The target is the ribosomal silencing factor RsfS from Spirochaetota.

Target sequence: MILTGGIVKTEIHEQARGCAKALSDGKGLEISIIDLTELGSWTDFFVVAGATSITHMRGLLRNLEEHAHLQGIAALRRPQLQEDDEWCLVDYGDFVVHIMSQGARQFYDLESLWHEGQIERLAE

Starting minibinder: NKESKESALEELRKQILLLQKILQQYKRELRENGEDDEDAREIRKEFSEIYTFLIEELKIPKKELNQ

Folding the sequences together gives this model.
């Protein structure tokens, strides 16, 4: 393993990446991981994924929940996704997953809000 | 309407940033008073709950978002 900066990645970072991969497998759009660890926030990472429809959002949520279950990662509360929702939040404690419609993602622009964090974009 | 959507966005951003500042201040005070690891974990959980609440209360419904 080649280590840039000489630091082994944390287990939480790898859990967030695994969830990002599950969203990518479901064809989630422009998936990014925002590293909040230097900001001293209440959580360590945000994982952000775009979706094309409510049906796609439900599929992404299902893929995410199946992955988390297999990895033994429990959400702190049951995620809510209603028919008219544009933004689904799943709080795993040490990281939070945001599944958003393209319109909501552009409007809220979470990456801009947390611009002081390091952003990692997964290849599509 | 557009002005209503932008005002809602500004309010959400303001509340999120305020929450972050309060957390940072509270974590500083705990360190100065001998914080242990359990206190830090409890505070993170409380702030996570507040963050989730803010998102659910301030997000714009699909109908308004697309106007």
């Amino acid at each position: 393993m080649i280590l840039t900066g000489g630091i082994v990645k944390t287990e939480i970072h790898e859990q967030a990446r695994g969830c990002a991969k599950a969203l990518s497998d479901g064809k989630g759009l422009e998936i990014s991981i925002i590293d909040l660890t230097e900001l001293g926030s209440w959580t360590d990472f945000f994982v952000v994924a775009g979706a094309t429809s409510i049906t796609h959002m439900r599929g992404l949520l299902r893929n995410l929940e199946e992955h988390a279950h297999l990895q033994g990662i429990a959400a702190l509360r049951r995620p809510q996704l209603q028919e008219d929702d544009e933004w689904c939040l799943v709080d795993y404690g040490d990281f939070v997953v945001h599944i958003m419609s393209q319109g909501a993602r552009q409007f809220y622009d979470l990456e801009s809000l947390w611009h002081e964090g390091q952003i990692e974009r997964l290849a599509e | 309407n557009k002005e209503s959507k932008e005002s809602a966005l500004e309010e959400l951003r303001k509340q999120i940033l305020l929450l972050q500042k309060i957390l940072q201040q509270y974590k500083r005070e705990l360190r100065e008073n001998g914080e242990d690891d359990e206190d830090a974990r409890e505070i993170r959980k409380e702030f996570s709950e507040i963050y989730t609440f803010l998102i659910e209360e301030l997000k714009i419904p699909k109908k308004e978002l697309n106007q």

All structures and effects described here come from a computational model and, though plausible, have not been verified by measurement.

The binder mutant L17P/K62G is a far poorer predicted binder than the starting design, and the model cannot place it reliably. In the starting design, L17 rests against target L113, and K62 forms a salt bridge with target E86. Proline probably disrupts helix 1, although the two substitutions are not separated here.

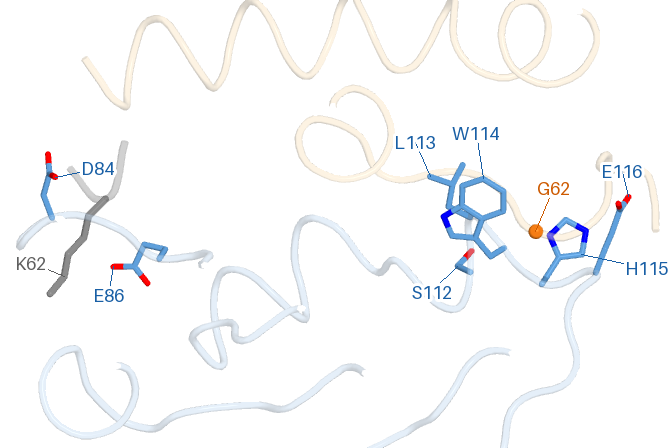
K62G overlaid on the earlier pose near target D84 and E86, with the old side chain gray, the new residue orange and the target blue. Each close-up shows one of several predicted models, with close polar atoms joined by dashes; the text follows the consensus of the predictions, so the two can differ.

R44N/K59I is predicted to bind much worse, with no dependable binding mode. Binder R44 contacts target W42 and pairs with target D44, while binder K59 lies on target W87 and pairs with target D85. Removing both positive charges may leave these acidic patches without partners.

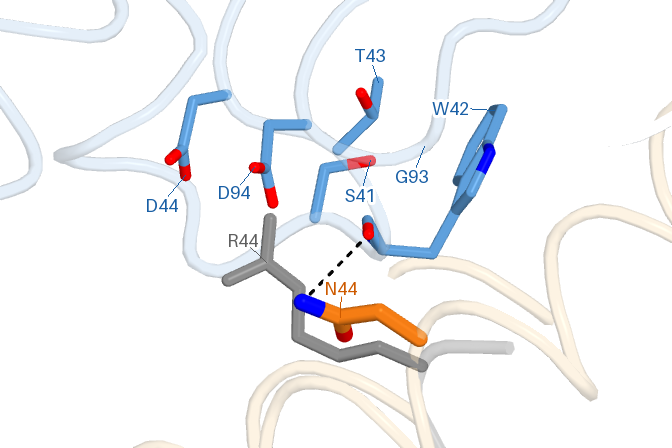
R44N with target W42, D44, G93 and D94.

L19N/D36S is expected to hurt binding severely and leaves the complex poorly defined. Binder D36, in a loop, has no steady target contact, whereas L19 sits against target W42. A polar amide beside that indole ring is the more likely cause.

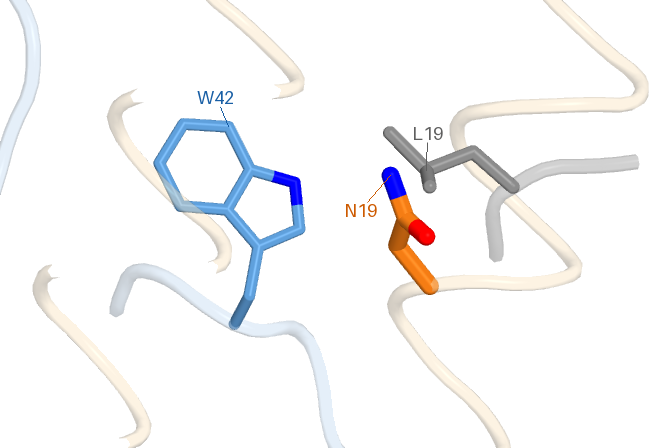
L19N beside target W42.

With L12V/F47E, predicted binding is far worse and the placement is uncertain. Binder L12 reaches target W87 and Y108, and binder F47 meets target W42. Shortening one side chain and charging the other plausibly weakens both aromatic patches.

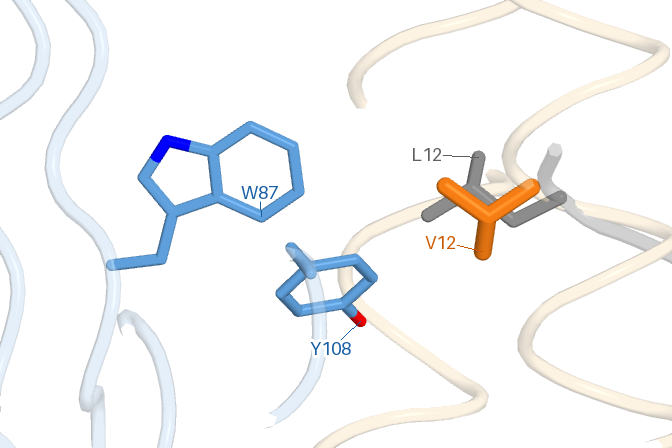
L12V with target W87 and Y108.

L19I/K27F gives a much poorer predicted binder with no reliable pose. Isoleucine keeps binder position 19 hydrophobic, but its branching may fit differently against target W42. Phenylalanine cannot replace the hydrogen bond from binder K27 to the backbone of target G40.

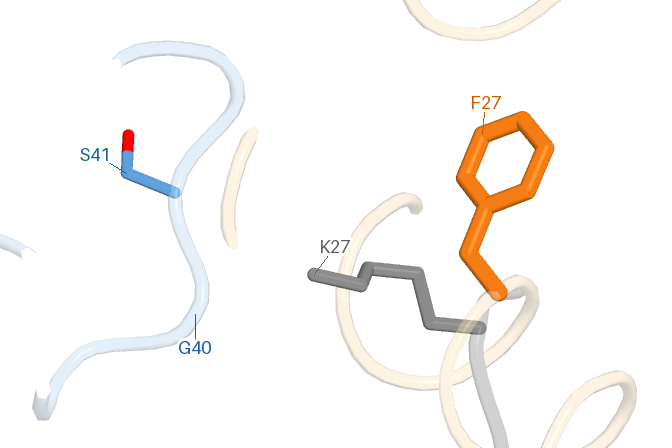
K27F overlaid on the earlier pose, with target G40 and S41.

L23H/E49D is expected to hurt greatly, and the model does not settle on a complex. Binder L23 lies against target S41 and W42, where a rigid ring may fit badly. The shorter aspartate may also strain the salt bridge that binder E49 makes with target R77.

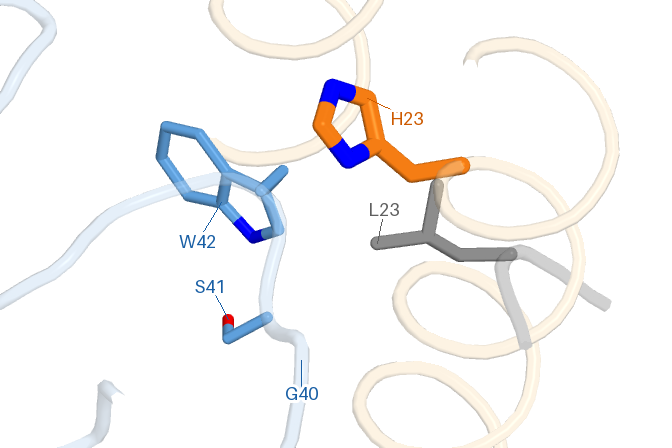
L23H with target G40, S41 and W42.

E35A/K62G is a better predicted binder and becomes the current lead. Binder loop position 35 has no steady target contact before or after. G62, in helix 3, only grazes target D84 and E86, giving up the lysine's salt bridge. Binder K59 also loses its pairing with target D85, while binder Q24 gains a hydrogen bond to the backbone of target G40. These contacts do not readily explain the gain, but tolerance of K62G points to proline as the problem in L17P/K62G.

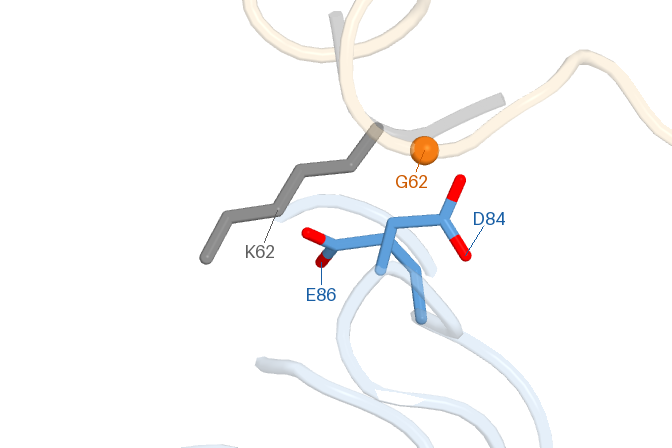
K62G with target D84 and E86.

I16V/I55V is predicted to bind far worse than the current lead and cannot be positioned with confidence. Binder I16 meets target L113 and W114, and binder I55 meets target W87 and L89. Each valine is one carbon smaller, suggesting that at least one site needs a close hydrophobic fit.

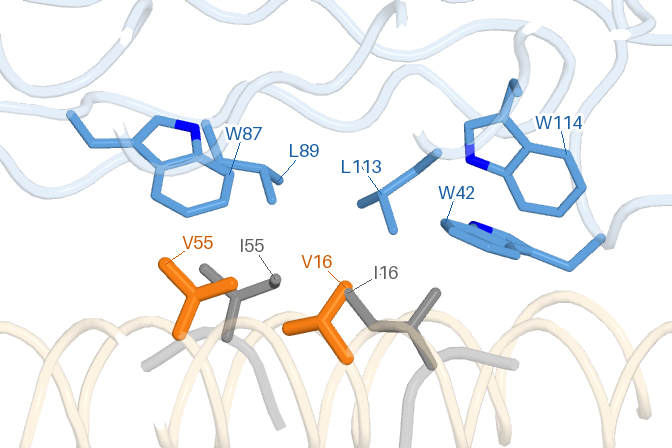
I55V and I16V with target W87, L89, L113 and W114.

L17V/L23S is expected to help considerably, and both substitutions join the current lead. V17 keeps only light contact with target L113. S23 still touches target W42 and now hydrogen-bonds to its backbone. Nearby, binder Q20 and Q24 settle against target L39, and binder K27 bonds to the backbone of target S41, although the bond from Q24 to target G40 is lost. The small serine may let helix 1 sit closer to this loop, but neither substitution is tested alone.

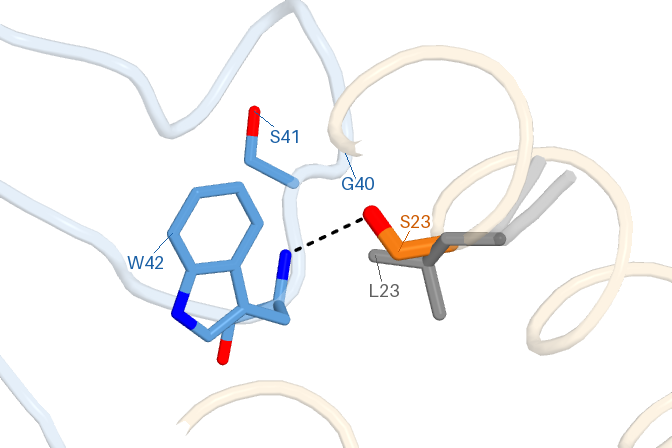
L23S with target G40, S41 and W42.

D37L/K45A leaves predicted binding essentially unchanged and is not retained. Binder position 37 loses a marginal contact with target G5 and G6, and position 45 gains one with target L76. Both helix 2 positions appear peripheral.

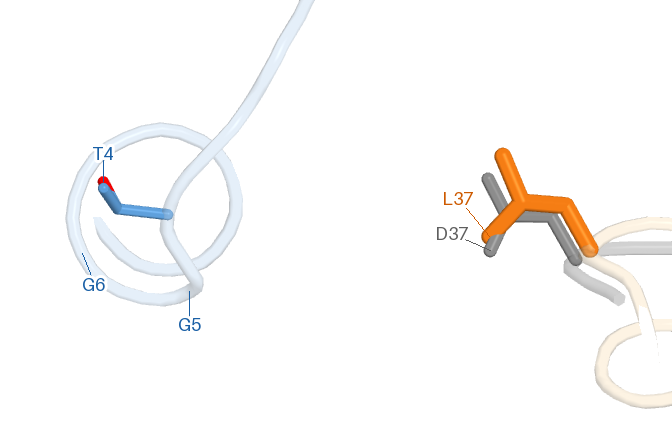
D37L near target T4, G5 and G6.

L19F/R44F is a poorer predicted binder. F19 still lies against target W42. F44 touches target M1 and W42 but gives up the arginine's salt bridges to target D44 and D94 and its bond to the W42 backbone. Hydrogen bonds from binder S23 and Y51 also disappear. The added aromatic surface apparently does not compensate for these polar contacts.

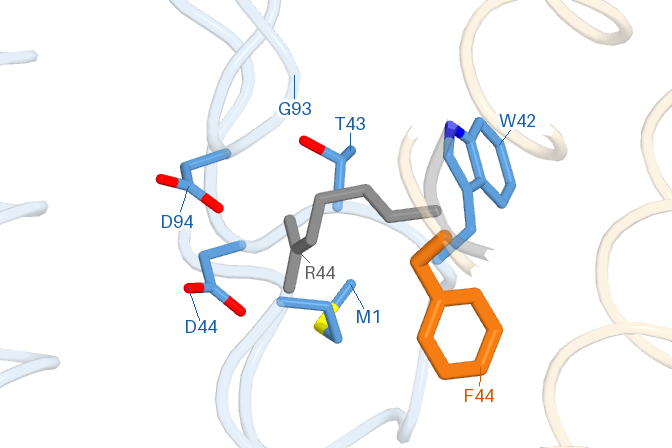
R44F with target M1, W42, D44 and D94.

Q24H/E49N is expected to make little difference, so the current lead stands. Binder H24 preserves the hydrogen bond to the backbone of target L39, though not the packing against it. Binder N49 hydrogen-bonds to target R77, which E49 only brushes in the current lead. Both sites seem to accept another polar residue.

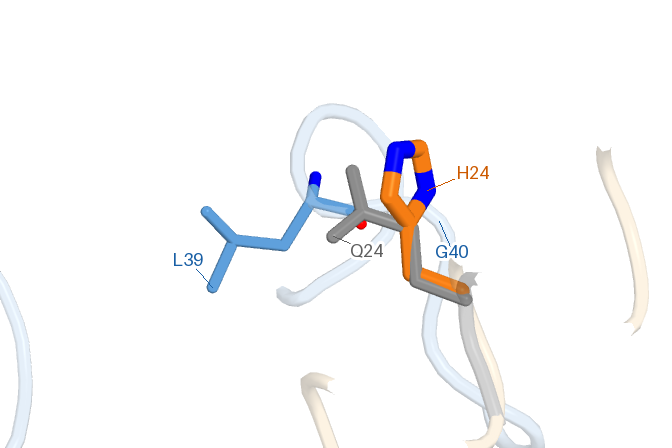
Q24H with target L39 and G40.

L9R/R44K is predicted to bind worse. Binder R9 gains a hydrogen bond to the backbone of target F107 but loses the leucine's contact with target Y108. Binder K44 keeps the salt bridge to target D94, but not the one to target D44 or the bond to the W42 backbone. Either loss could contribute.

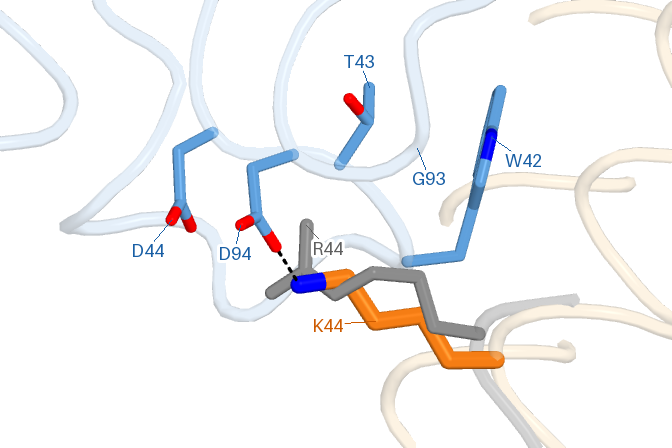
R44K with target W42, D44, G93 and D94.

E49M/Y51Q is expected to hurt substantially and yields no trustworthy pose. Binder Y51, in helix 2, nestles among target W42, F46, L89 and H98 and hydrogen-bonds to H98. Glutamine probably cannot fill this space, which likely matters more than replacing the lightly engaged E49.

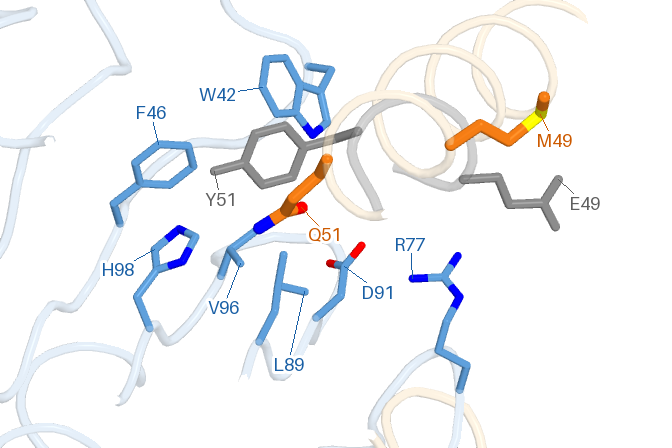
Y51Q and E49M overlaid on the earlier pose, with target W42, F46, R77, L89 and H98.

For L9R/Y51R, predicted binding is much worse and the binding mode is unresolved. The earlier L9R mutant keeps a defined complex, so suspicion falls on Y51R, which would put a charge among the target's hydrophobic W42, F46 and L89.

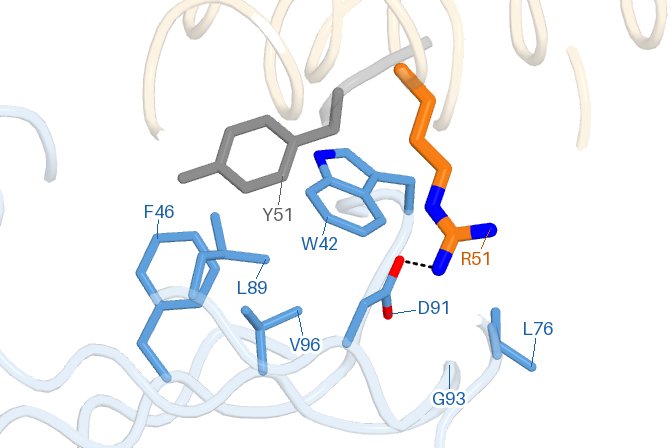
Y51R with target W42, F46, L89 and D91.

L9N/K45N is predicted to bind better and becomes the current lead. Binder N9 hydrogen-bonds to the backbone of target F107 and, unlike arginine, stays against both F107 and Y108. This combination may explain the gain, though a contribution from binder N45, which just reaches target L76, cannot be excluded. Binder R44 loses its contacts with target W42 and D44, so these appear dispensable here.

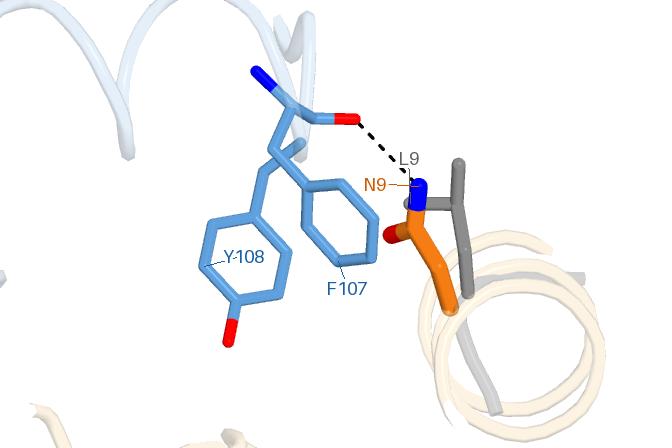
L9N with target F107 and Y108.

Q24I/K27L is a far poorer predicted binder, with no well-defined placement. Binder Q24 and K27 hydrogen-bond to the backbone of target L39 and S41, respectively. Aliphatic side chains can make neither bond and probably leave this loop's polar groups unsatisfied.

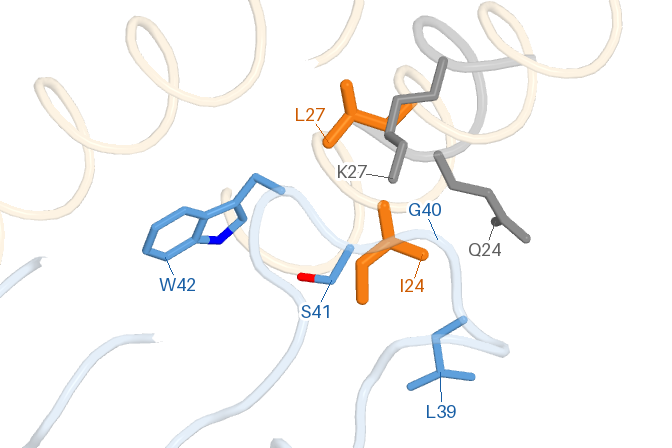
K27L and Q24I with target L39, G40, S41 and W42.

K21E/L58M is expected to hurt markedly, and its pose is uncertain. Neither binder K21 nor L58 has a steady target contact, so the interface does not explain the result. An effect on the binder's own fold is possible.

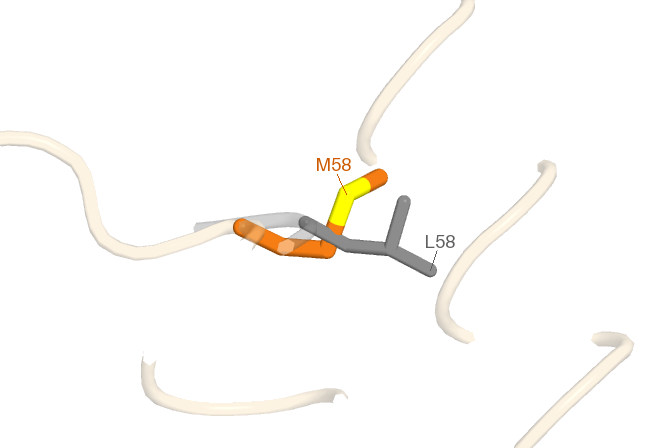
L58M overlaid on the earlier pose, with no target residue close enough to be drawn.

The best design overall carries L9N, L17V, L23S, E35A, K45N and K62G. It is predicted to bind far better than the starting design, with a confidently modelled interface.

Final sequence: NKESKESANEELRKQIVLLQKISQQYKRELRENGADDEDAREIRNEFSEIYTFLIEELKIPGKELNQ

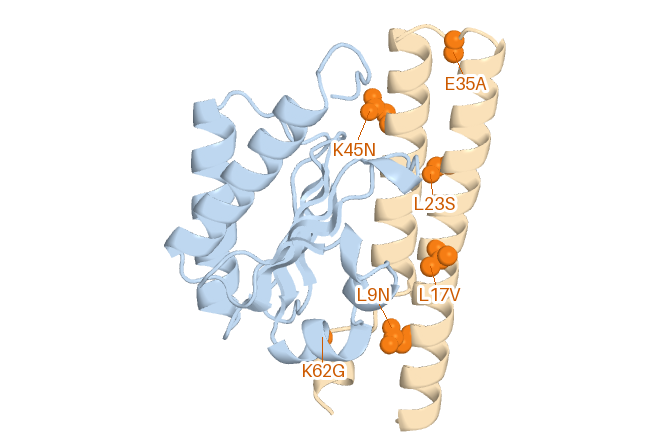
The final complex, with the target pale blue, the binder pale orange and side chains that differ from the start as orange spheres.

Against RsfS, the predictions favor closely fitted hydrophobic side chains on the target's aromatic patches. Binder L19, F47 and Y51 surround target W42, with Y51 also reaching F46, L89 and H98. Binder L12, I16 and I55 cover target W87, L89, Y108, L113 and W114, while binder I60 and L65 rest on target F107.

Around these patches, the predictions favor polar side chains that bond to the target's backbone. Binder Q20, a small S23, Q24 (or histidine) and K27 engage the target loop from L39 to W42. Binder N9 and R13 engage target F107 to D109, and binder K59 engages target W87. Arginine is the favored residue at binder position 44, near target D94, whereas positions 35, 37, 45 and 62 appear permissive.

The predictions disfavor proline in helix 1, smaller or charged replacements in the hydrophobic contacts, loss of the ring at binder position 51, and hydrophobic residues at binder positions 24 and 27. Because the substitutions are tested in pairs, each single-position preference remains an inference.